Target, a carboxymuconolactone decarboxylase family protein from Actinomycetes: MPFGGSLARRESELVILTVATERRCEYEREHHRLLGRRAGLTPAEIEGILADETVASLSPREQVLRESARVLVRTKDLDDVQWAALRRMTTEREAIELLLLVGHYDVLATTLTTLRLEPDKHR

Starting binder, a nanobody: QVQLQESGGGLVQAGGSLRLSCAASGRTLGILFVGWYRQAPGKERELVATITFSGHANYADSVRGRFTIARDNAKNTVYLQMNSLNPEDTAVYYCNAILLNPDDDDIDNYWGQGTQVTVSS

Predicted complex (target, then binder):
Amino acid sequence: MPFGGSLARRESELVILTVATERRCEYEREHHRLLGRRAGLTPAEIEGILADETVASLSPREQVLRESARVLVRTKDLDDVQWAALRRMTTEREAIELLLLVGHYDVLATTLTTLRLEPDKHR
Amino acid sequence: QVQLQESGGGLVQAGGSLRLSCAASGRTLGILFVGWYRQAPGKERELVATITFSGHANYADSVRGRFTIARDNAKNTVYLQMNSLNPEDTAVYYCNAILLNPDDDDIDNYWGQGTQVTVSS
């Protein structure tokens, strides 16, 4: 079975904002607010994600990406039903990219929180 | 084929409570996402509450604190507990679900037929 394409930038930013929200990481939340807008998320979508609310404008694929990111942060795994849902909406390559993306930003949030680093308030 | 059936509606006095159920029948591996919607006469359908496959719930401001959504994965059923009902809650309530079907590669929304809730003053 051939690999499909990569996650779109919009989709990556959706996942990053979800991880940032789950981790309550203010640095990542603020930094990716702008990057999310540049990647095609509307202000309403971004604020809904950051408030941990339902965002009805997300596609079914985007809803599964967001929820998978939430579960991965909370439990460090997906059960069989959750994995099947993800794989129905993604290629194998895209699913691996999601796992790595969530892991990366989860580690980054841990690092920033442990070091007590705050968003840049200058400039 | 997979179908959704709402139940638990009826007539209730203001201040009372009802519990709606949305059950998936047919072959399903699990309920992924559920939303409860309602539509009063002459009004547009509005989202009331949602629950995701991890159990994360959200509510419309008009019902927050009065309604609770919950899921029972073993029974493929989602519940909407409605407390402190008032006449403005009178509507037909619909469940909408995304289901994981073992025999189908597609993911699509399923809608129930609706259940009437009437709150008398």

The site is mostly helical. The binder's CDR2 loop hydrogen-bonds to target Asp52, Thr54 and Glu67, CDR1 rests against target Gln63, Val64, Glu67 and Ala85, and CDR3 gathers around target Arg88. Numbering is sequential along each chain, without an antibody scheme.

All structures and effects on binding described here are computed, not measured. Each variant mutates the working design, the best binder so far.

## Variant 1

Binder Phe33 lies against target Gln63, Val64 and Glu67, and binder Phe53 against target Glu67, Val71 and Gln82. What do Phe33→Ile and Phe53→Tyr do?

Result: Predicted binding is improved, and both mutations enter the working design. Ile33 keeps only target Gln63, Tyr53 meets target Val81 and Gln82, and binder Ile98 now reaches target Pro60 and Gln63. Less bulk at 33 may let CDR3 approach, though either mutation could be responsible.

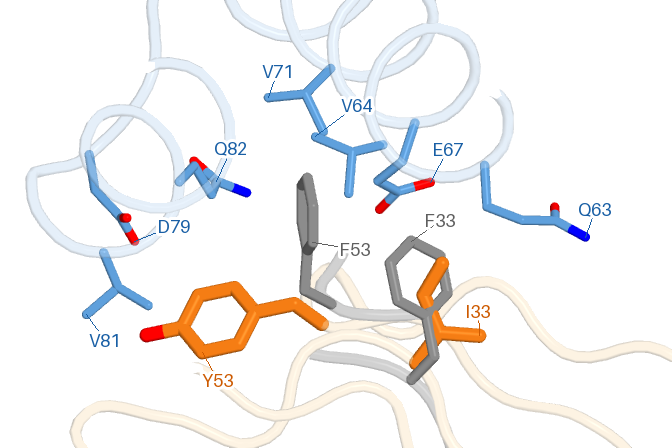
Phe33→Ile and Phe53→Tyr near target Gln63, Glu67, Val81 and Gln82, with old side chains gray, new ones orange and target residues blue. In every panel, a dashed line is a polar contact in that particular model; only those that persist from model to model count as bonds in the text.

## Variant 2

Binder Leu32 touches target Ala85, while binder His56 hydrogen-bonds to target Asp52 and leans on target Arg70. How do Leu32→Phe and His56→Trp fare?

Result: The variant ranks far worse, with no reliable placement on the target. The larger rings may not fit, and tryptophan may not reproduce histidine's hydrogen bond.

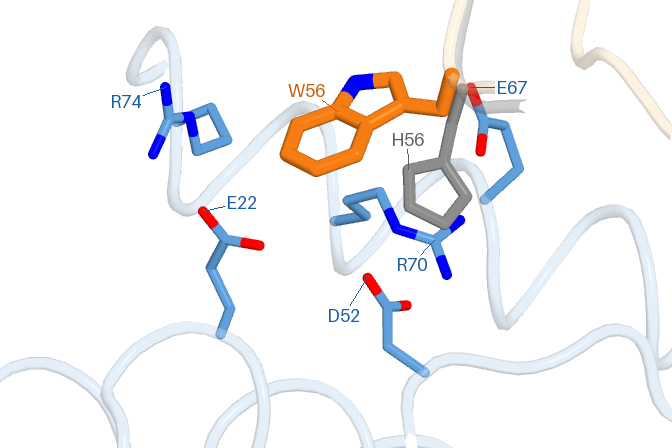
His56→Trp near target Asp52, Arg70 and Arg74.

## Variant 3

What follows from Tyr53→Asn and Ser54→Arg, where the tyrosine covers target Val81 and Gln82 and the serine hydrogen-bonds to target Glu67?

Result: Predicted binding is greatly reduced, and the pose is uncertain. Arginine could in principle pair with glutamate, but may be too long here, while asparagine offers less packing surface than a ring.

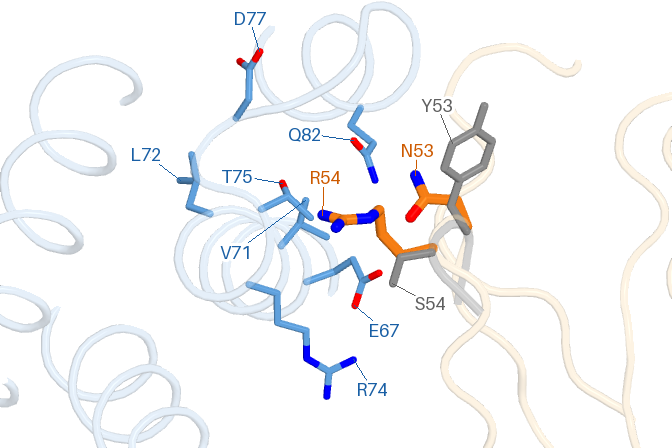
Tyr53→Asn and Ser54→Arg, overlaid on the earlier pose, near target Glu67, Val71 and Gln82.

## Variant 4

Binder Leu29 grazes target Val81 and Arg88, and binder Tyr53 rests on target Val81 and Gln82. What happens with Leu29→Glu and Tyr53→Arg?

Result: By the model, this variant is much less likely to bind, and no dependable complex emerges. Two new charges probably suit the nonpolar surface of target Val81 poorly.

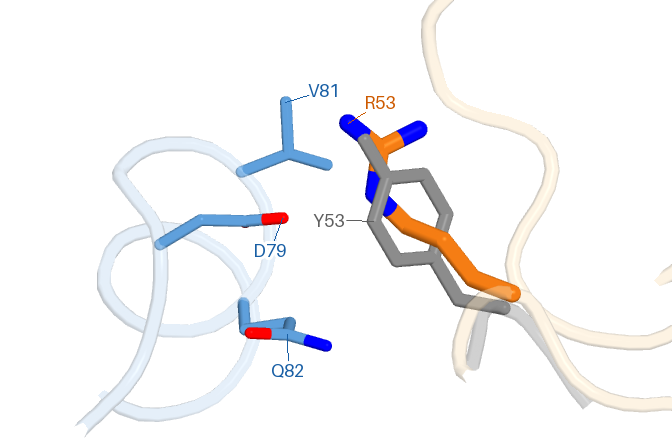
Tyr53→Arg beside target Asp79, Val81 and Gln82.

## Variant 5

Binder Val34 has no lasting target contact, while binder Ile98 meets target Pro60 and Gln63. What comes of Val34→Ala and Ile98→Leu?

Result: This is a much better predicted binder and becomes the working design. Leu98 keeps only target Pro60, but binder Tyr53 gains packing and a hydrogen bond with target Asp79, and binder His56 bonds to the backbone of target Asp52. These gains elsewhere suggest that the pair changes how the loops sit.

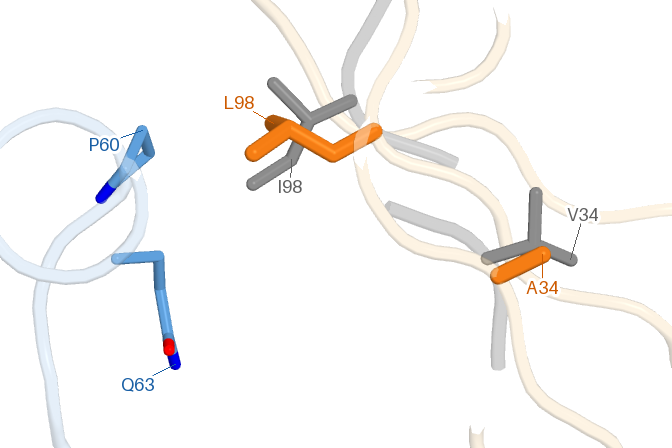
Val34→Ala and Ile98→Leu with target Pro60 and Gln63.

## Variant 6

Binder Leu29 brushes target Val81 and Arg88, and binder Ile33 touches target Gln63. How do Leu29→Met and Ile33→Ser compare?

Result: The pair ranks far worse. Met29 reaches target Ala84, but Ser33 makes no stable contact and binder His56 leaves target Arg70. Serine may be too small and polar to replace isoleucine's packing.

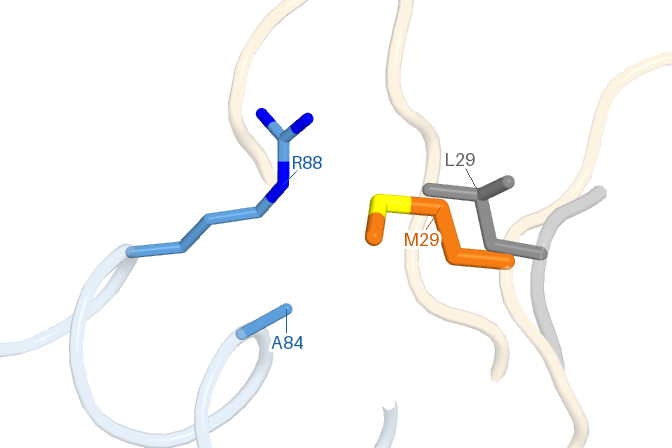
Leu29→Met near target Ala84 and Arg88.

## Variant 7

What about Leu29→Ile and Asp106→Glu, where the leucine skims target Val81 and Arg88 and the aspartate has no regular target partner?

Result: A much weaker binder is expected. Ile29 only grazes target Val81, and binder Asn101 loses its backbone hydrogen bond to target Arg88. Even these conservative mutations may shift CDR3.

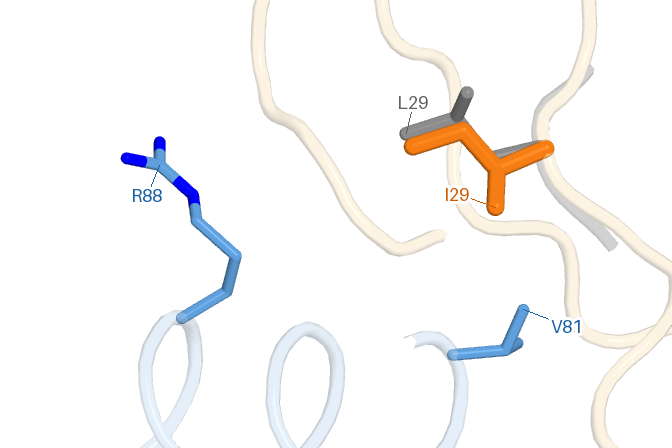
Leu29→Ile near target Val81 and Arg88.

## Variant 8

Binder Ser54 hydrogen-bonds to target Glu67 through both side chain and backbone, and the backbone of binder Asp104 bonds to target Arg88. What do Ser54→Val and Asp104→Trp do?

Result: Predicted binding is sharply reduced, with no trustworthy pose. Valine lacks a hydroxyl for the glutamate, which may matter, as may tryptophan's bulk in CDR3.

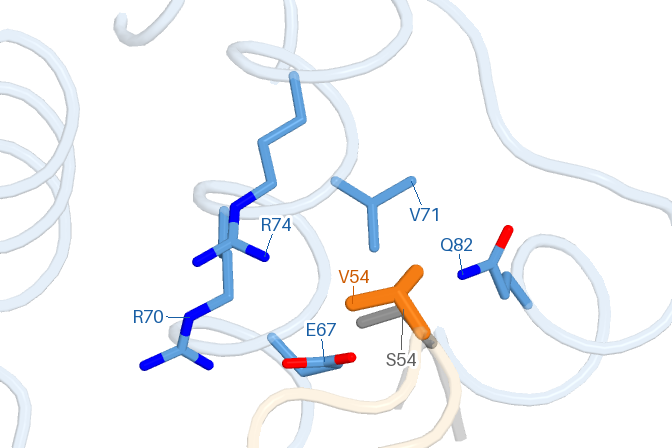
Ser54→Val near target Glu67, Arg70 and Val71.

## Variant 9

Binder Thr52 packs against and hydrogen-bonds to target Glu67, while binder Leu29 lightly meets target Val81 and Arg88. How do Leu29→Ile and Thr52→Ser fare?

Result: The variant is a far poorer predicted binder and cannot be placed reliably. Threonine's methyl may help orient its hydroxyl, but Ile29, shared with variant 7, could also be the cause.

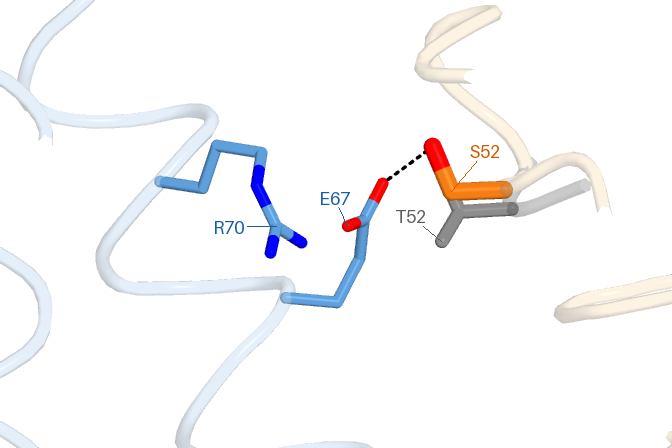
Thr52→Ser beside target Glu67 and Arg70.

## Variant 10

Binder Asn58 hydrogen-bonds to the backbone of target Asp52 and touches target Glu53; binder Asp104 offers its backbone to target Arg88. What follows from Asn58→Asp and Asp104→Leu?

Result: It ranks worse. Asp58 keeps target Glu53 but trades target Asp52 for hydrogen bonds to target Thr54. Binder Leu104 and Asn101 lack their backbone bonds to target Arg88, and a new salt bridge from binder Asp105 to that arginine apparently fails to compensate.

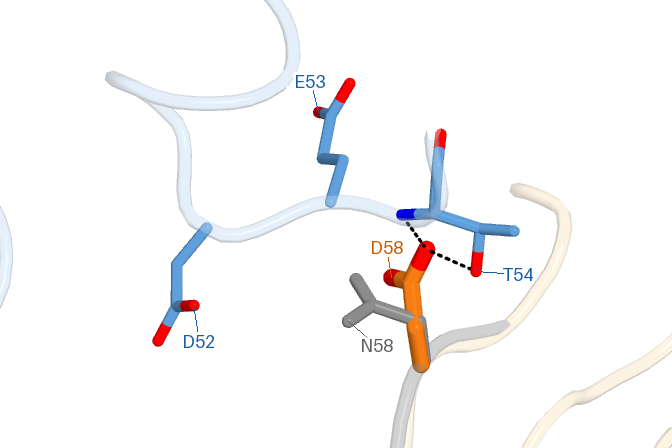
Asn58→Asp beside target Asp52, Glu53 and Thr54.

## Variant 11

Binder Tyr53 engages target Asp79, Val81 and Gln82, and binder Asn58 engages target Asp52 and Glu53. What happens with Tyr53→Asn and Asn58→Lys?

Result: The model finds binding much less likely and settles on no clear pose. Losing both the ring's packing and the short amide's hydrogen bond is a plausible cause.

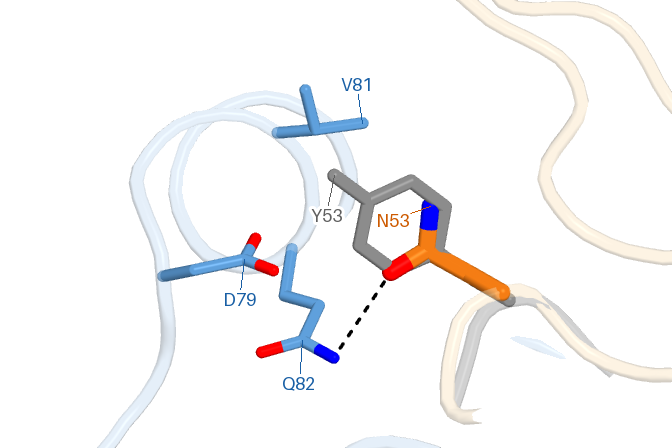
Tyr53→Asn near target Asp79, Val81 and Gln82.

## Variant 12

How do Tyr53→Phe and Asn58→Leu compare, given that the old side chains hydrogen-bond to target Asp79 and Asp52, respectively?

Result: They rank far worse, leaving the complex uncertain. Neither new side chain can hydrogen-bond. Since the starting binder docks with Phe53, suspicion falls more on Leu58.

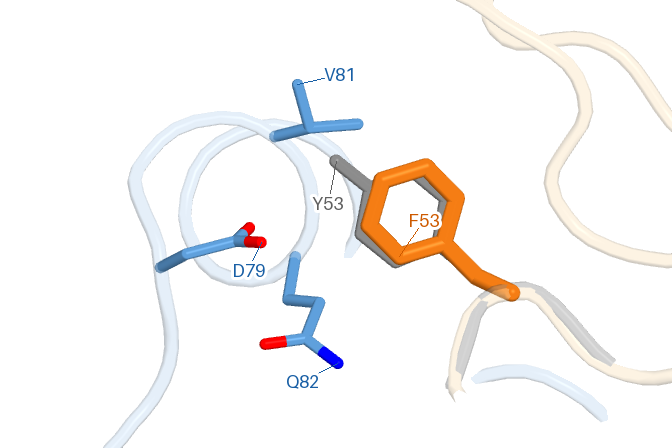
Tyr53→Phe, overlaid on the earlier pose, near target Asp79, Val81 and Gln82.

## Variant 13

Binder His56 hydrogen-bonds to target Asp52 and Arg74 and lies against target Asp52 and Arg70; binder Asp105 grazes target Arg88. What do His56→Gln and Asp105→Arg do?

Result: Predicted binding is reduced. Gln56 keeps all three partners but loses the packing and backbone bond with target Asp52, and Arg105 finds no steady partner. The ring may fit more closely, or target Arg88 may repel the new positive charge.

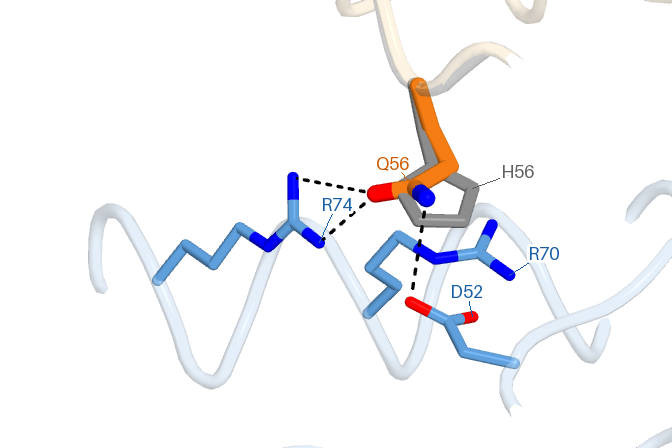
His56→Gln among target Asp52, Arg70 and Arg74.

## Variant 14

Binder Leu29 just reaches target Val81 and Arg88, and binder Gly30 makes no consistent contact. What comes of Leu29→Val and Gly30→Ala?

Result: A stronger binder is expected, and both mutations join the working design. Val29 has no lasting contact, and Ala30 brushes target Val81. Binder Tyr53 leaves target Asp79, and binder Ser54 loses its backbone bond to target Glu67. The contacts do not explain the gain.

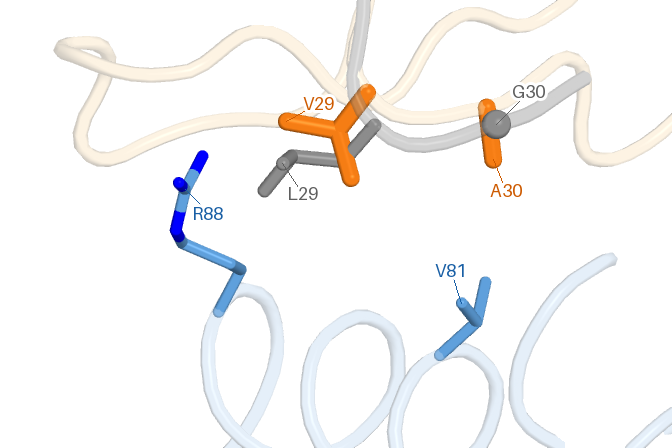
Leu29→Val and Gly30→Ala with target Val81 and Arg88.

## Variant 15

Binder Tyr53 covers target Val81 and Gln82, while binder Asn58 meets target Asp52 and Glu53. What about Tyr53→Leu with Asn58→Asp?

Result: This variant ranks far worse. Leu53 keeps only target Gln82, and Asp58 switches to hydrogen bonds with target Thr54, although binder Ser54 regains its backbone bond to target Glu67. Reduced packing may hurt, as may aspartate's lack of a hydrogen-bond donor for the backbone of target Asp52.

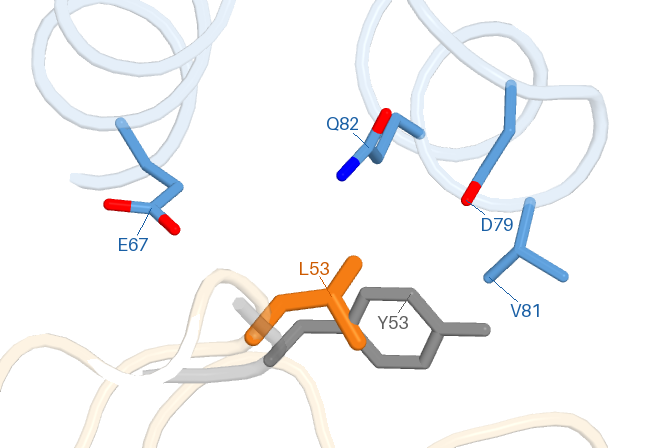
Tyr53→Leu near target Glu67, Val81 and Gln82.

## Variant 16

Target Arg88 meets both the side chain of binder Leu100 and the backbone of binder Asp104. How do Leu100→Pro and Asp104→Glu fare?

Result: They make a poorer predicted binder. Both contacts persist, and binder Asp106 adds a backbone bond to the same arginine, so the contacts offer no explanation. Proline might strain the loop.

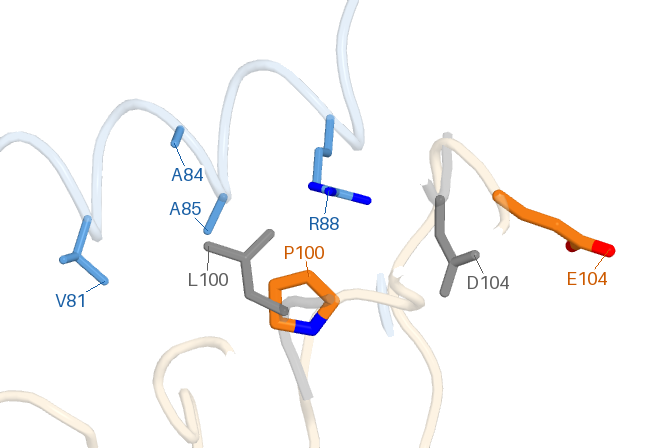
Leu100→Pro and Asp104→Glu near target Ala84, Ala85 and Arg88.

## Variant 17

Binder Tyr53 rests on target Val81 and Gln82, and binder Leu100 on target Arg88. What follows from Tyr53→Ile and Leu100→Ile?

Result: Binding is much less likely, by the model, and no convincing pose appears. Isoleucine branches next to the backbone and may match neither the ring's reach nor leucine's shape.

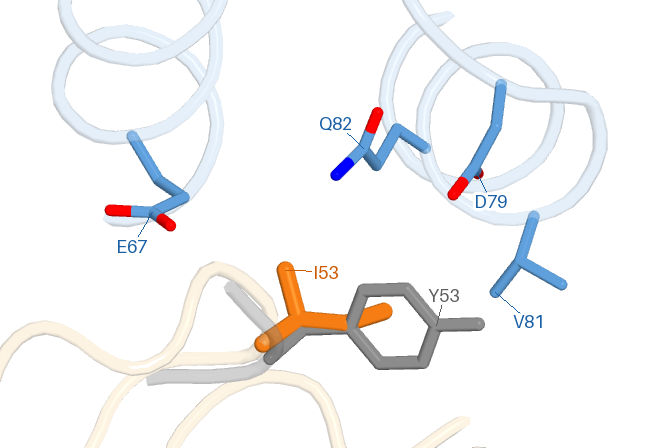
Tyr53→Ile near target Glu67, Val81 and Gln82.

## What does this target want from a binder?

Variant 14 is the best design and ranks far better than the start. It carries Leu29→Val, Gly30→Ala, Phe33→Ile, Val34→Ala, Phe53→Tyr and Ile98→Leu, and its interface is predicted with confidence.

Final binder: QVQLQESGGGLVQAGGSLRLSCAASGRTVAILIAGWYRQAPGKERELVATITYSGHANYADSVRGRFTIARDNAKNTVYLQMNSLNPEDTAVYYCNALLLNPDDDDIDNYWGQGTQVTVSS

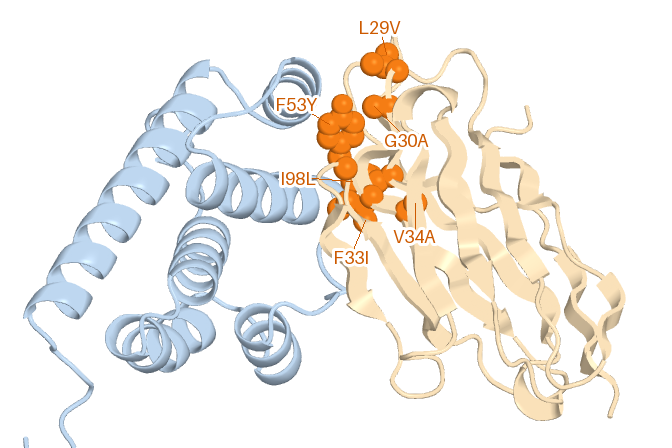
The final complex, with the target pale blue, the binder pale orange and side chains that differ from the start as orange spheres.

The predictions favor compact hydrogen-bonding side chains in CDR2: binder Thr50 for target Thr54, binder Thr52 and Ser54 for target Glu67, and binder His56 and Asn58 for target Asp52. They also favor an aromatic ring, binder Tyr53, over target Val81 and Gln82.

Aliphatic side chains supply much of the remaining packing. Binder Leu32, Ile33, Leu47 and Leu98 meet target Ala85, Gln63, Thr54 and Pro60, respectively. Target Arg88 is held by binder Leu100 and Ile107 and by backbone hydrogen bonds from binder Asn101, Pro102 and Asp104, so CDR3's shape appears important. Small nonpolar residues are favored at binder positions 29, 30 and 34, despite little or no target contact.

The predictions disfavor variants that remove the ring at binder position 53, replace CDR2's hydrogen-bonding residues or alter CDR3 around target Arg88, even conservatively. Because every variant pairs two mutations, each single-position preference remains an inference.